Interviewer: The target is a DUF6916 domain-containing protein from Comamonadaceae.

Target sequence: MTVELKRQDFMADAVAGLAFELPDGGRLALAVAELRDLPPISSRKEPFAVVLQGPANPAYAQGIVPLLHPVHGRCDVFAVPIARDAQKTLYELIFN

Starting binder: MRRAGPPTRREVREFREILRRFIRRKIKEEHAREFFRALAAYSDEELEEHAWVAKSAFIYARENGIARSLVENFLLYRLYRILAAAQ

Predicted structure:
Amino acid sequence: MTVELKRQDFMADAVAGLAFELPDGGRLALAVAELRDLPPISSRKEPFAVVLQGPANPAYAQGIVPLLHPVHGRCDVFAVPIARDAQKTLYELIFN
Amino acid sequence: MRRAGPPTRREVREFREILRRFIRRKIKEEHAREFFRALAAYSDEELEEHAWVAKSAFIYARENGIARSLVENFLLYRLYRILAAAQ
């Protein structure tokens, strides 16, 4: 199913149980670390970015990955790991 | 997302043209010049990894019926990365 996610889909109660789906069907639990507005350089009216925090391992390389959203179910998103340390991996998603 | 085979030199040049068309059609005029300049400064070798990710994403999107808005988000993200590296 293809759904256009909005800023509010990453706020408050909407994010309980947010995860990436792993290839084996398991879940990689995520938390929203940052949500910010972006300058409107394209035609999208309300561009935003979200930074999701997951465990340090396993980690997705950049690409299209399945996000399990508690309201919208399985959504394909483009995610980029932007930081990684011994405790966490941060992923940036940009919605333009 | 399954990684595709590495892009050929022709595929890298084609990706450059895809980005140029995207800038013309989707980026507001007041920002477009900056993106064209940044892209022009990027060698084909520097663009290769971006083209590889793009090739993989386009194949995945075609095979899975992925919405155009996700493809457009992807292209804009690539342009942001190119702009950041040019500064």

Every structure and outcome here reflects how a prediction model sees the interface, not a laboratory measurement.

Assess whether the binder edit L76N damages binding to the target.

Designer: It doesn't; predicted binding is stable. Position 76, in the binder's fourth helix, trades hydrophobic leucine for polar asparagine. Neither version is placed reliably on the target, so there are no contacts to compare. The starting design remains the current lead.

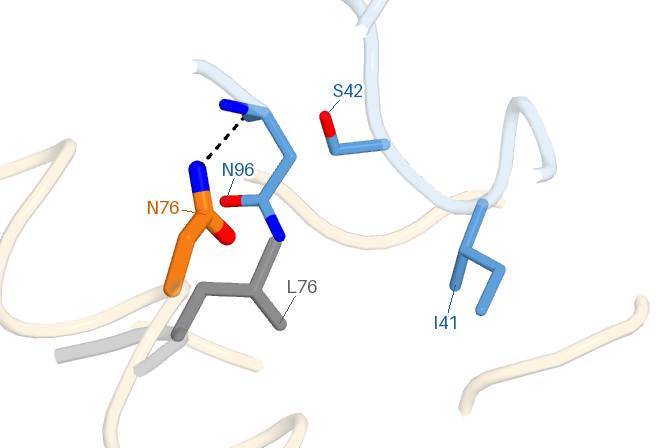
L76N, with the old side chain in gray, the new one in orange, and target residues I41, S42 and N96 in blue. These views use one predicted model apiece and draw its polar contacts as dashes; a bond that most other predictions lack is treated as absent in the text.

Interviewer: True or false: K28S would boost the binder's affinity for the target.

Designer: False; predicted affinity stays level. A long, positively charged lysine in a binder loop becomes a small serine, and the binding arrangement is uncertain either way. The edit is not kept.

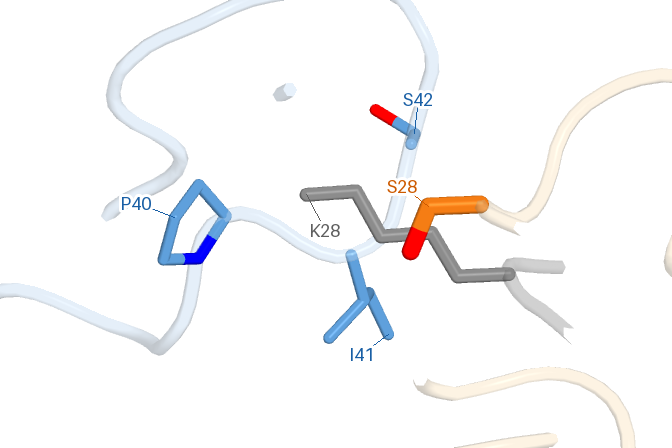
K28S, shown with target residues P40, I41 and S42.

Interviewer: Hypothetically, would N73V make this binder worse at binding the target or better?

Designer: Worse, by the prediction. Valine removes a side chain capable of hydrogen bonding from the fourth helix. That could matter, but neither design has dependable contacts to explain the drop. The binder keeps N73.

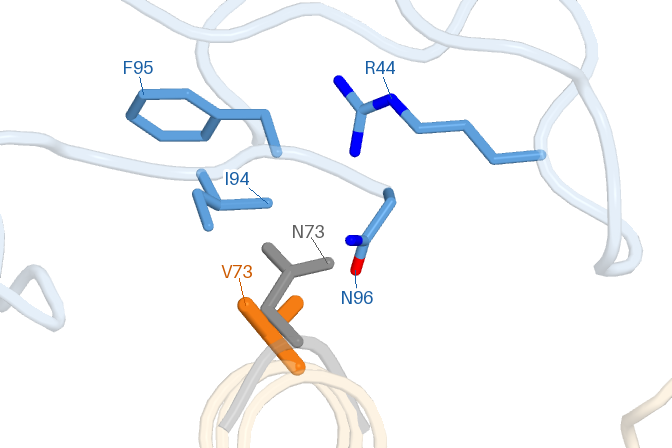
N73V, shown with target residues R44, I94, F95 and N96.

Interviewer: Assess whether K28M damages binding.

Designer: It doesn't; modelled binding is about the same. Methionine retains much of lysine's length without the charge, but like serine at this loop position, it leaves the binder's placement unresolved. K28 stays.

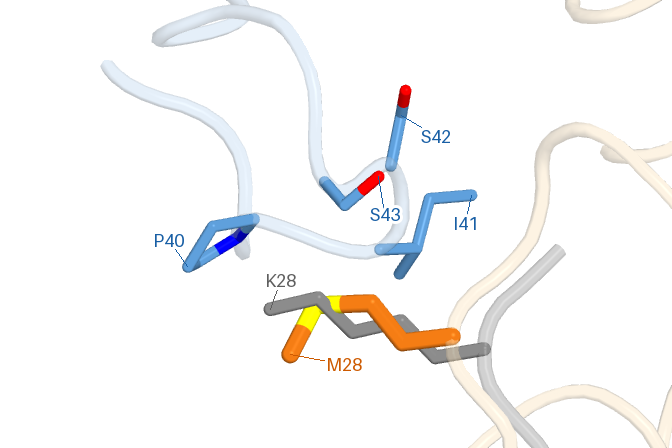
K28M, shown with target residues P40, I41, S42 and S43.

Interviewer: True or false: L76F would raise affinity.

Designer: True, predicted affinity goes up. The binder now takes a well-defined position, with F76 in its fourth helix resting against target I41, S42 and N96. A broad aromatic ring may bridge these target loop residues in a way that the smaller leucine and asparagine cannot. This design becomes the current lead.

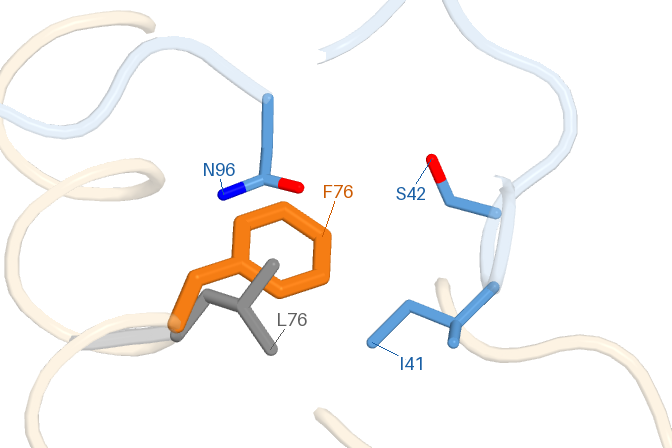
L76F, shown with target residues I41, S42 and N96.

Interviewer: Would adding I27Y make the current lead worse at binding or better?

Designer: Worse, in the model. Binder I27 sits in a loop and lies against target I41, a natural pairing of hydrophobic side chains. With tyrosine, the complex becomes uncertain again. The larger, hydroxyl-bearing ring may not fit there, and I27 is retained.

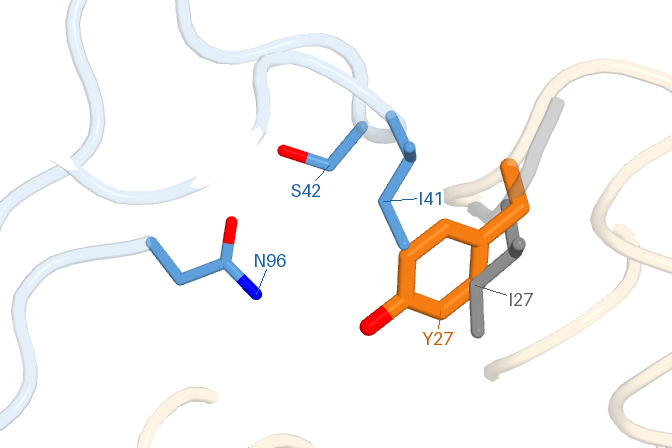
I27Y, shown with target residues I41, S42 and N96.

Interviewer: Assess whether F35N harms binding to the target.

Designer: It does; predicted binding suffers. F35, in the binder's second helix, also meets target I41, whereas the asparagine design has no dependable placement. A small polar amide probably cannot replace the nonpolar cover that the ring gives this isoleucine. The edit is dropped.

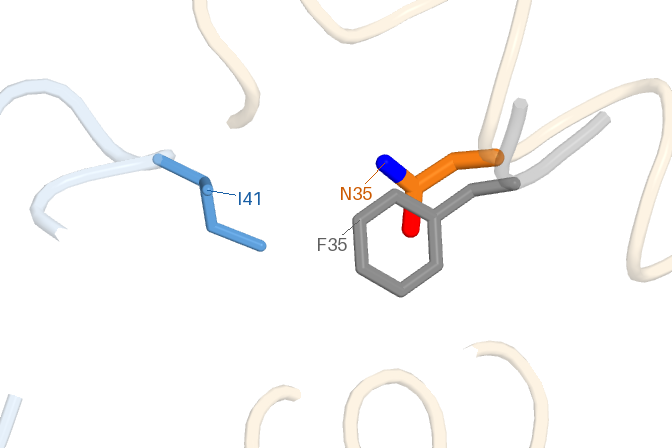
F35N, shown with target residue I41.

Interviewer: True or false: H31N together with F76R would boost affinity.

Designer: False; computed affinity goes down. In the current lead, H31 in the second helix touches target I41, and binder F76 touches target I41, S42 and N96. With both rings replaced, the model cannot settle on how the partners meet. Lost packing around target I41 is a plausible cause, but the two edits' effects cannot be separated. Neither is kept.

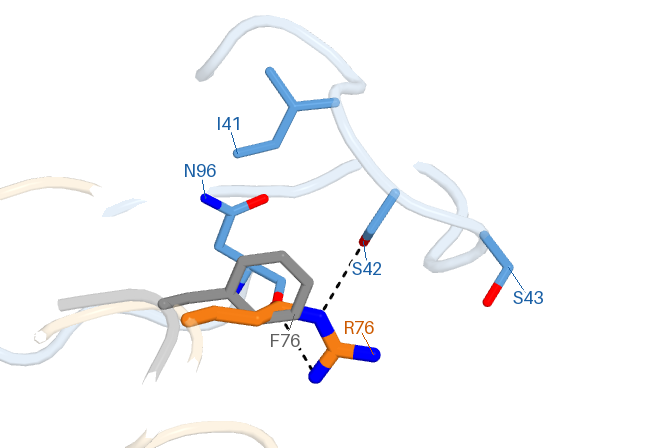
F76R, shown with target residues I41, S42, S43 and N96.

Interviewer: Hypothetically, would M1Y make binding worse or better?

Designer: Worse, as predicted by the model. M1, in the loop at the binder's N-terminus, lies against target G63, and the tyrosine design loses its well-defined placement. Glycine has no side chain, so a flexible methionine may settle close to that strand more easily than a rigid ring. M1 stays.

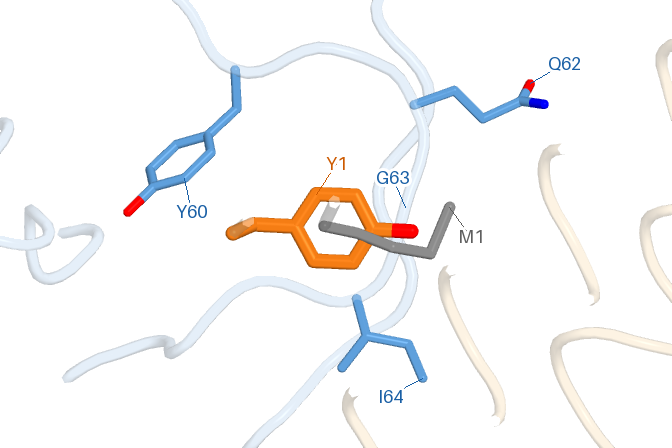
M1Y, shown with target residues Y60, Q62, G63 and I64.

Interviewer: Assess whether combining H31Y and A57V damages binding.

Designer: It doesn't; predicted binding improves greatly. Binder Y31 sits against target I41, as histidine does, but offers a larger ring. In the third helix, A57 only grazes target I64, whereas V57 makes contact with target F78. Elsewhere, binder Y80 stops touching target N96.

Both edits add nonpolar surface beside hydrophobic target residues, which may explain the gain, though neither can be credited alone. They join L76F in the current lead.

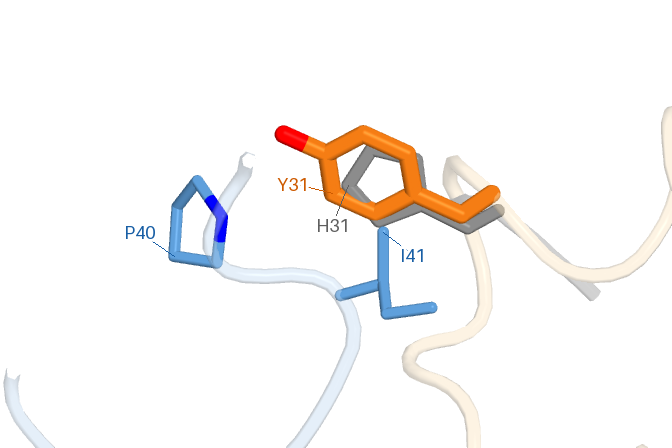
H31Y, shown with target residues P40 and I41.

Interviewer: True or false: M1E would strengthen binding.

Designer: False; predicted affinity falls sharply. In the current lead, M1 reaches both G63 and I64 of the target, while glutamate makes no consistent contact. Its charged carboxylate probably prefers water to this nonpolar patch. Together with the tyrosine result, that suggests the position needs a side chain that is both hydrophobic and flexible. Methionine remains.

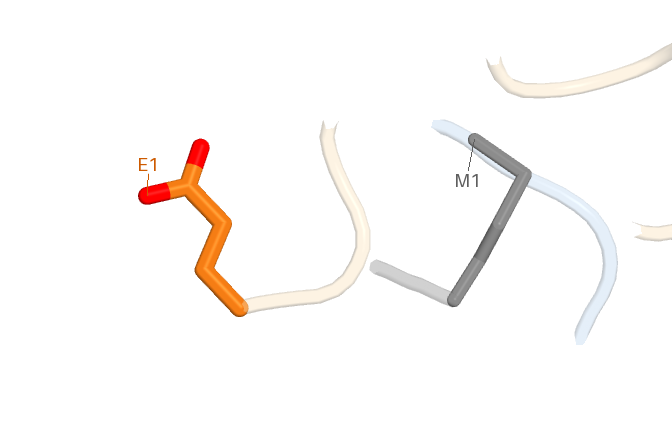
M1E, with the old binder laid onto the new pose and no target residue close enough to be drawn.

Interviewer: Would V53I make this binder worse or better?

Designer: Neither, in terms of predicted binding. Valine and isoleucine at this third-helix position both lean on target Q62. The extra carbon seems to be tolerated without adding anything useful, so the current lead keeps V53.

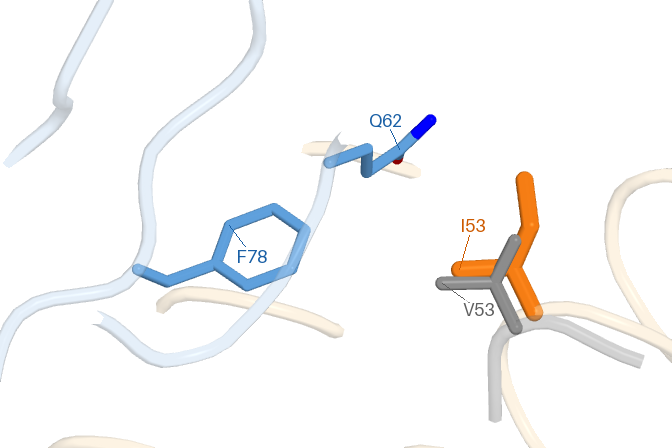
V53I, shown with target residues Q62 and F78.

Interviewer: Assess whether Y31I with F76T damages binding.

Designer: It does; modelled binding suffers badly. Binder I31 still touches target I41, and binder T76 keeps target I41 and N96 but loses S42.

The changes spread further. Binder K28 loses its hydrogen bond to the backbone of target P40, binder L70 leaves target F78, and binder Y77 loses its hydrogen bond to target E92. New hydrogen bonds run from binder N73 and Y80 to the target backbone at I94 and P39, respectively, but evidently do not compensate. Replacing both rings with smaller, branched side chains may shift how the binder sits, although the loss cannot be assigned to either edit alone. Both are discarded.

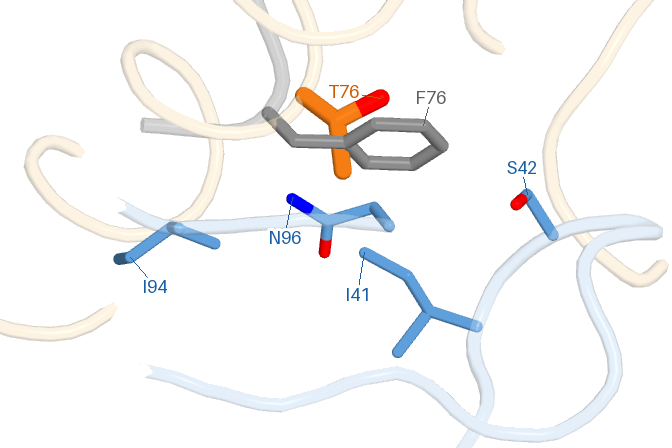
F76T, shown with target residues I41, S42, I94 and N96.

Interviewer: True or false: F74M would boost the binder's affinity.

Designer: True, predicted affinity rises substantially. Both side chains at this fourth-helix position press against target F78, so the contact changes lie elsewhere. Binder V57 now reaches target I64, binder N73 hydrogen bonds to the backbone of target I94, and binder Y80 regains its contact with target N96.

The slimmer, more flexible methionine probably accommodates target F78 while letting the surrounding helices settle closer. F74M is carried into the current lead.

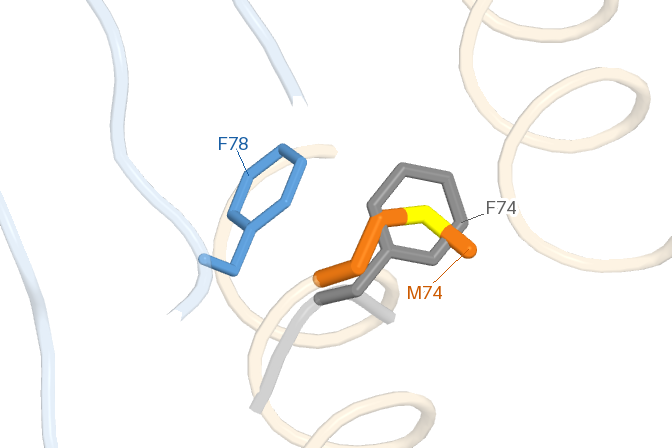
F74M, shown with target residue F78.

Interviewer: Hypothetically, would M74W make binding worse or better?

Designer: Far worse, according to the prediction. Tryptophan keeps the contact with target F78 and adds a hydrogen bond to target Q62. However, binder M1 and V57 both lose target I64, and binder V53 loses target F78.

The bulky ring may prop the surfaces apart, which fits methionine outperforming phenylalanine too. A new hydrogen bond need not make up for disturbed packing nearby. M74 stays.

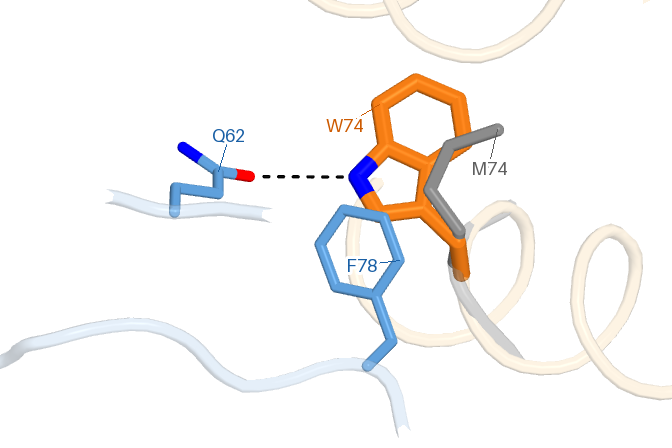
M74W, shown with target residues Q62 and F78.

Interviewer: Assess whether Y80L damages binding to the target.

Designer: It does; binding is expected to weaken. From the fourth helix, Y80 nestles against target I41, I94 and N96 and hydrogen bonds to N96. Leucine only brushes I41 and I94, and its side chain cannot hydrogen bond. Binder F76 gains target I94 but loses S42, and binder Y31 loses target P40. Tyrosine's reach and its hydroxyl probably both suit this partly polar site, so Y80 is retained.

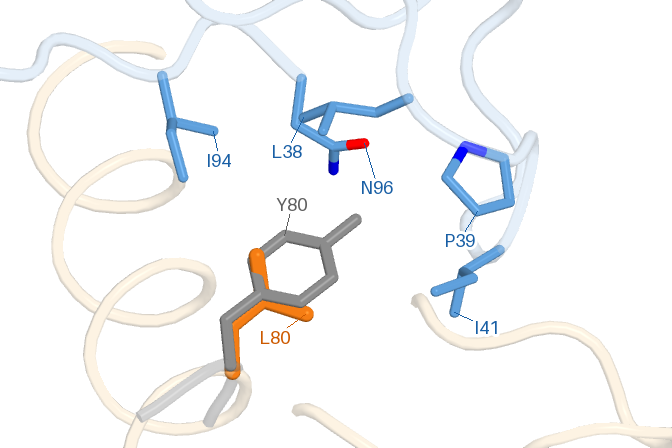
Y80L, shown with target residues L38, P39, I41, I94 and N96.

Interviewer: Which design comes out best overall?

Designer: The one carrying H31Y, A57V, F74M and L76F. It is predicted to bind far better than the starting design, and its interface is modelled with confidence.

Final binder: MRRAGPPTRREVREFREILRRFIRRKIKEEYAREFFRALAAYSDEELEEHAWVAKSVFIYARENGIARSLVENMLFYRLYRILAAAQ

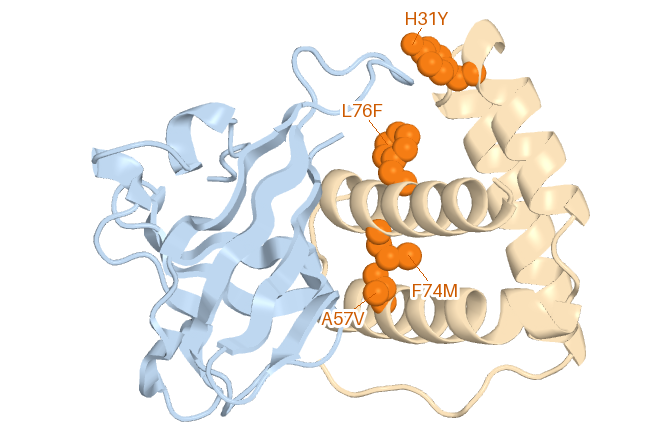
The whole final complex, with the target in pale blue, the binder in pale orange, and the side chains changed by H31Y, A57V, F74M and L76F as orange spheres.

Interviewer: What does this target want from a binder?

Designer: The predictions favor a largely hydrophobic enclosure for the target's loop residue I41, built from binder I27, Y31, F35, F76 and Y80. Single edits support aromatic rings at 35, 76 and 80, and isoleucine over tyrosine at 27. The evidence for tyrosine at 31 comes only from paired edits.

Over the target's strands, especially I64 and F78, they favor nonpolar side chains of fitting size. Binder M1, V53, V57, Y60, I66, L70 and M74 cover this surface. Flexible methionine is the best option tried at 1 and 74, while 53 accepts valine or isoleucine.

Modelled hydrogen bonds complete the interface. Binder K28 bonds to the target backbone at P40 and I41, and binder N73 does so at I94 and N96. Binder Y77, R78 and Y80 bond to target E92, Q62 and N96, respectively, with Y77 also lying across target F78, V80 and I94. No edit tests positions 77 or 78.

The predictions argue against glutamate or tyrosine at binder position 1, bulky rings at 27 or 74, valine at 73, and smaller replacements for the aromatic residues around target I41. They favor side chains that fill their own sites while leaving their neighbors in reach of the target.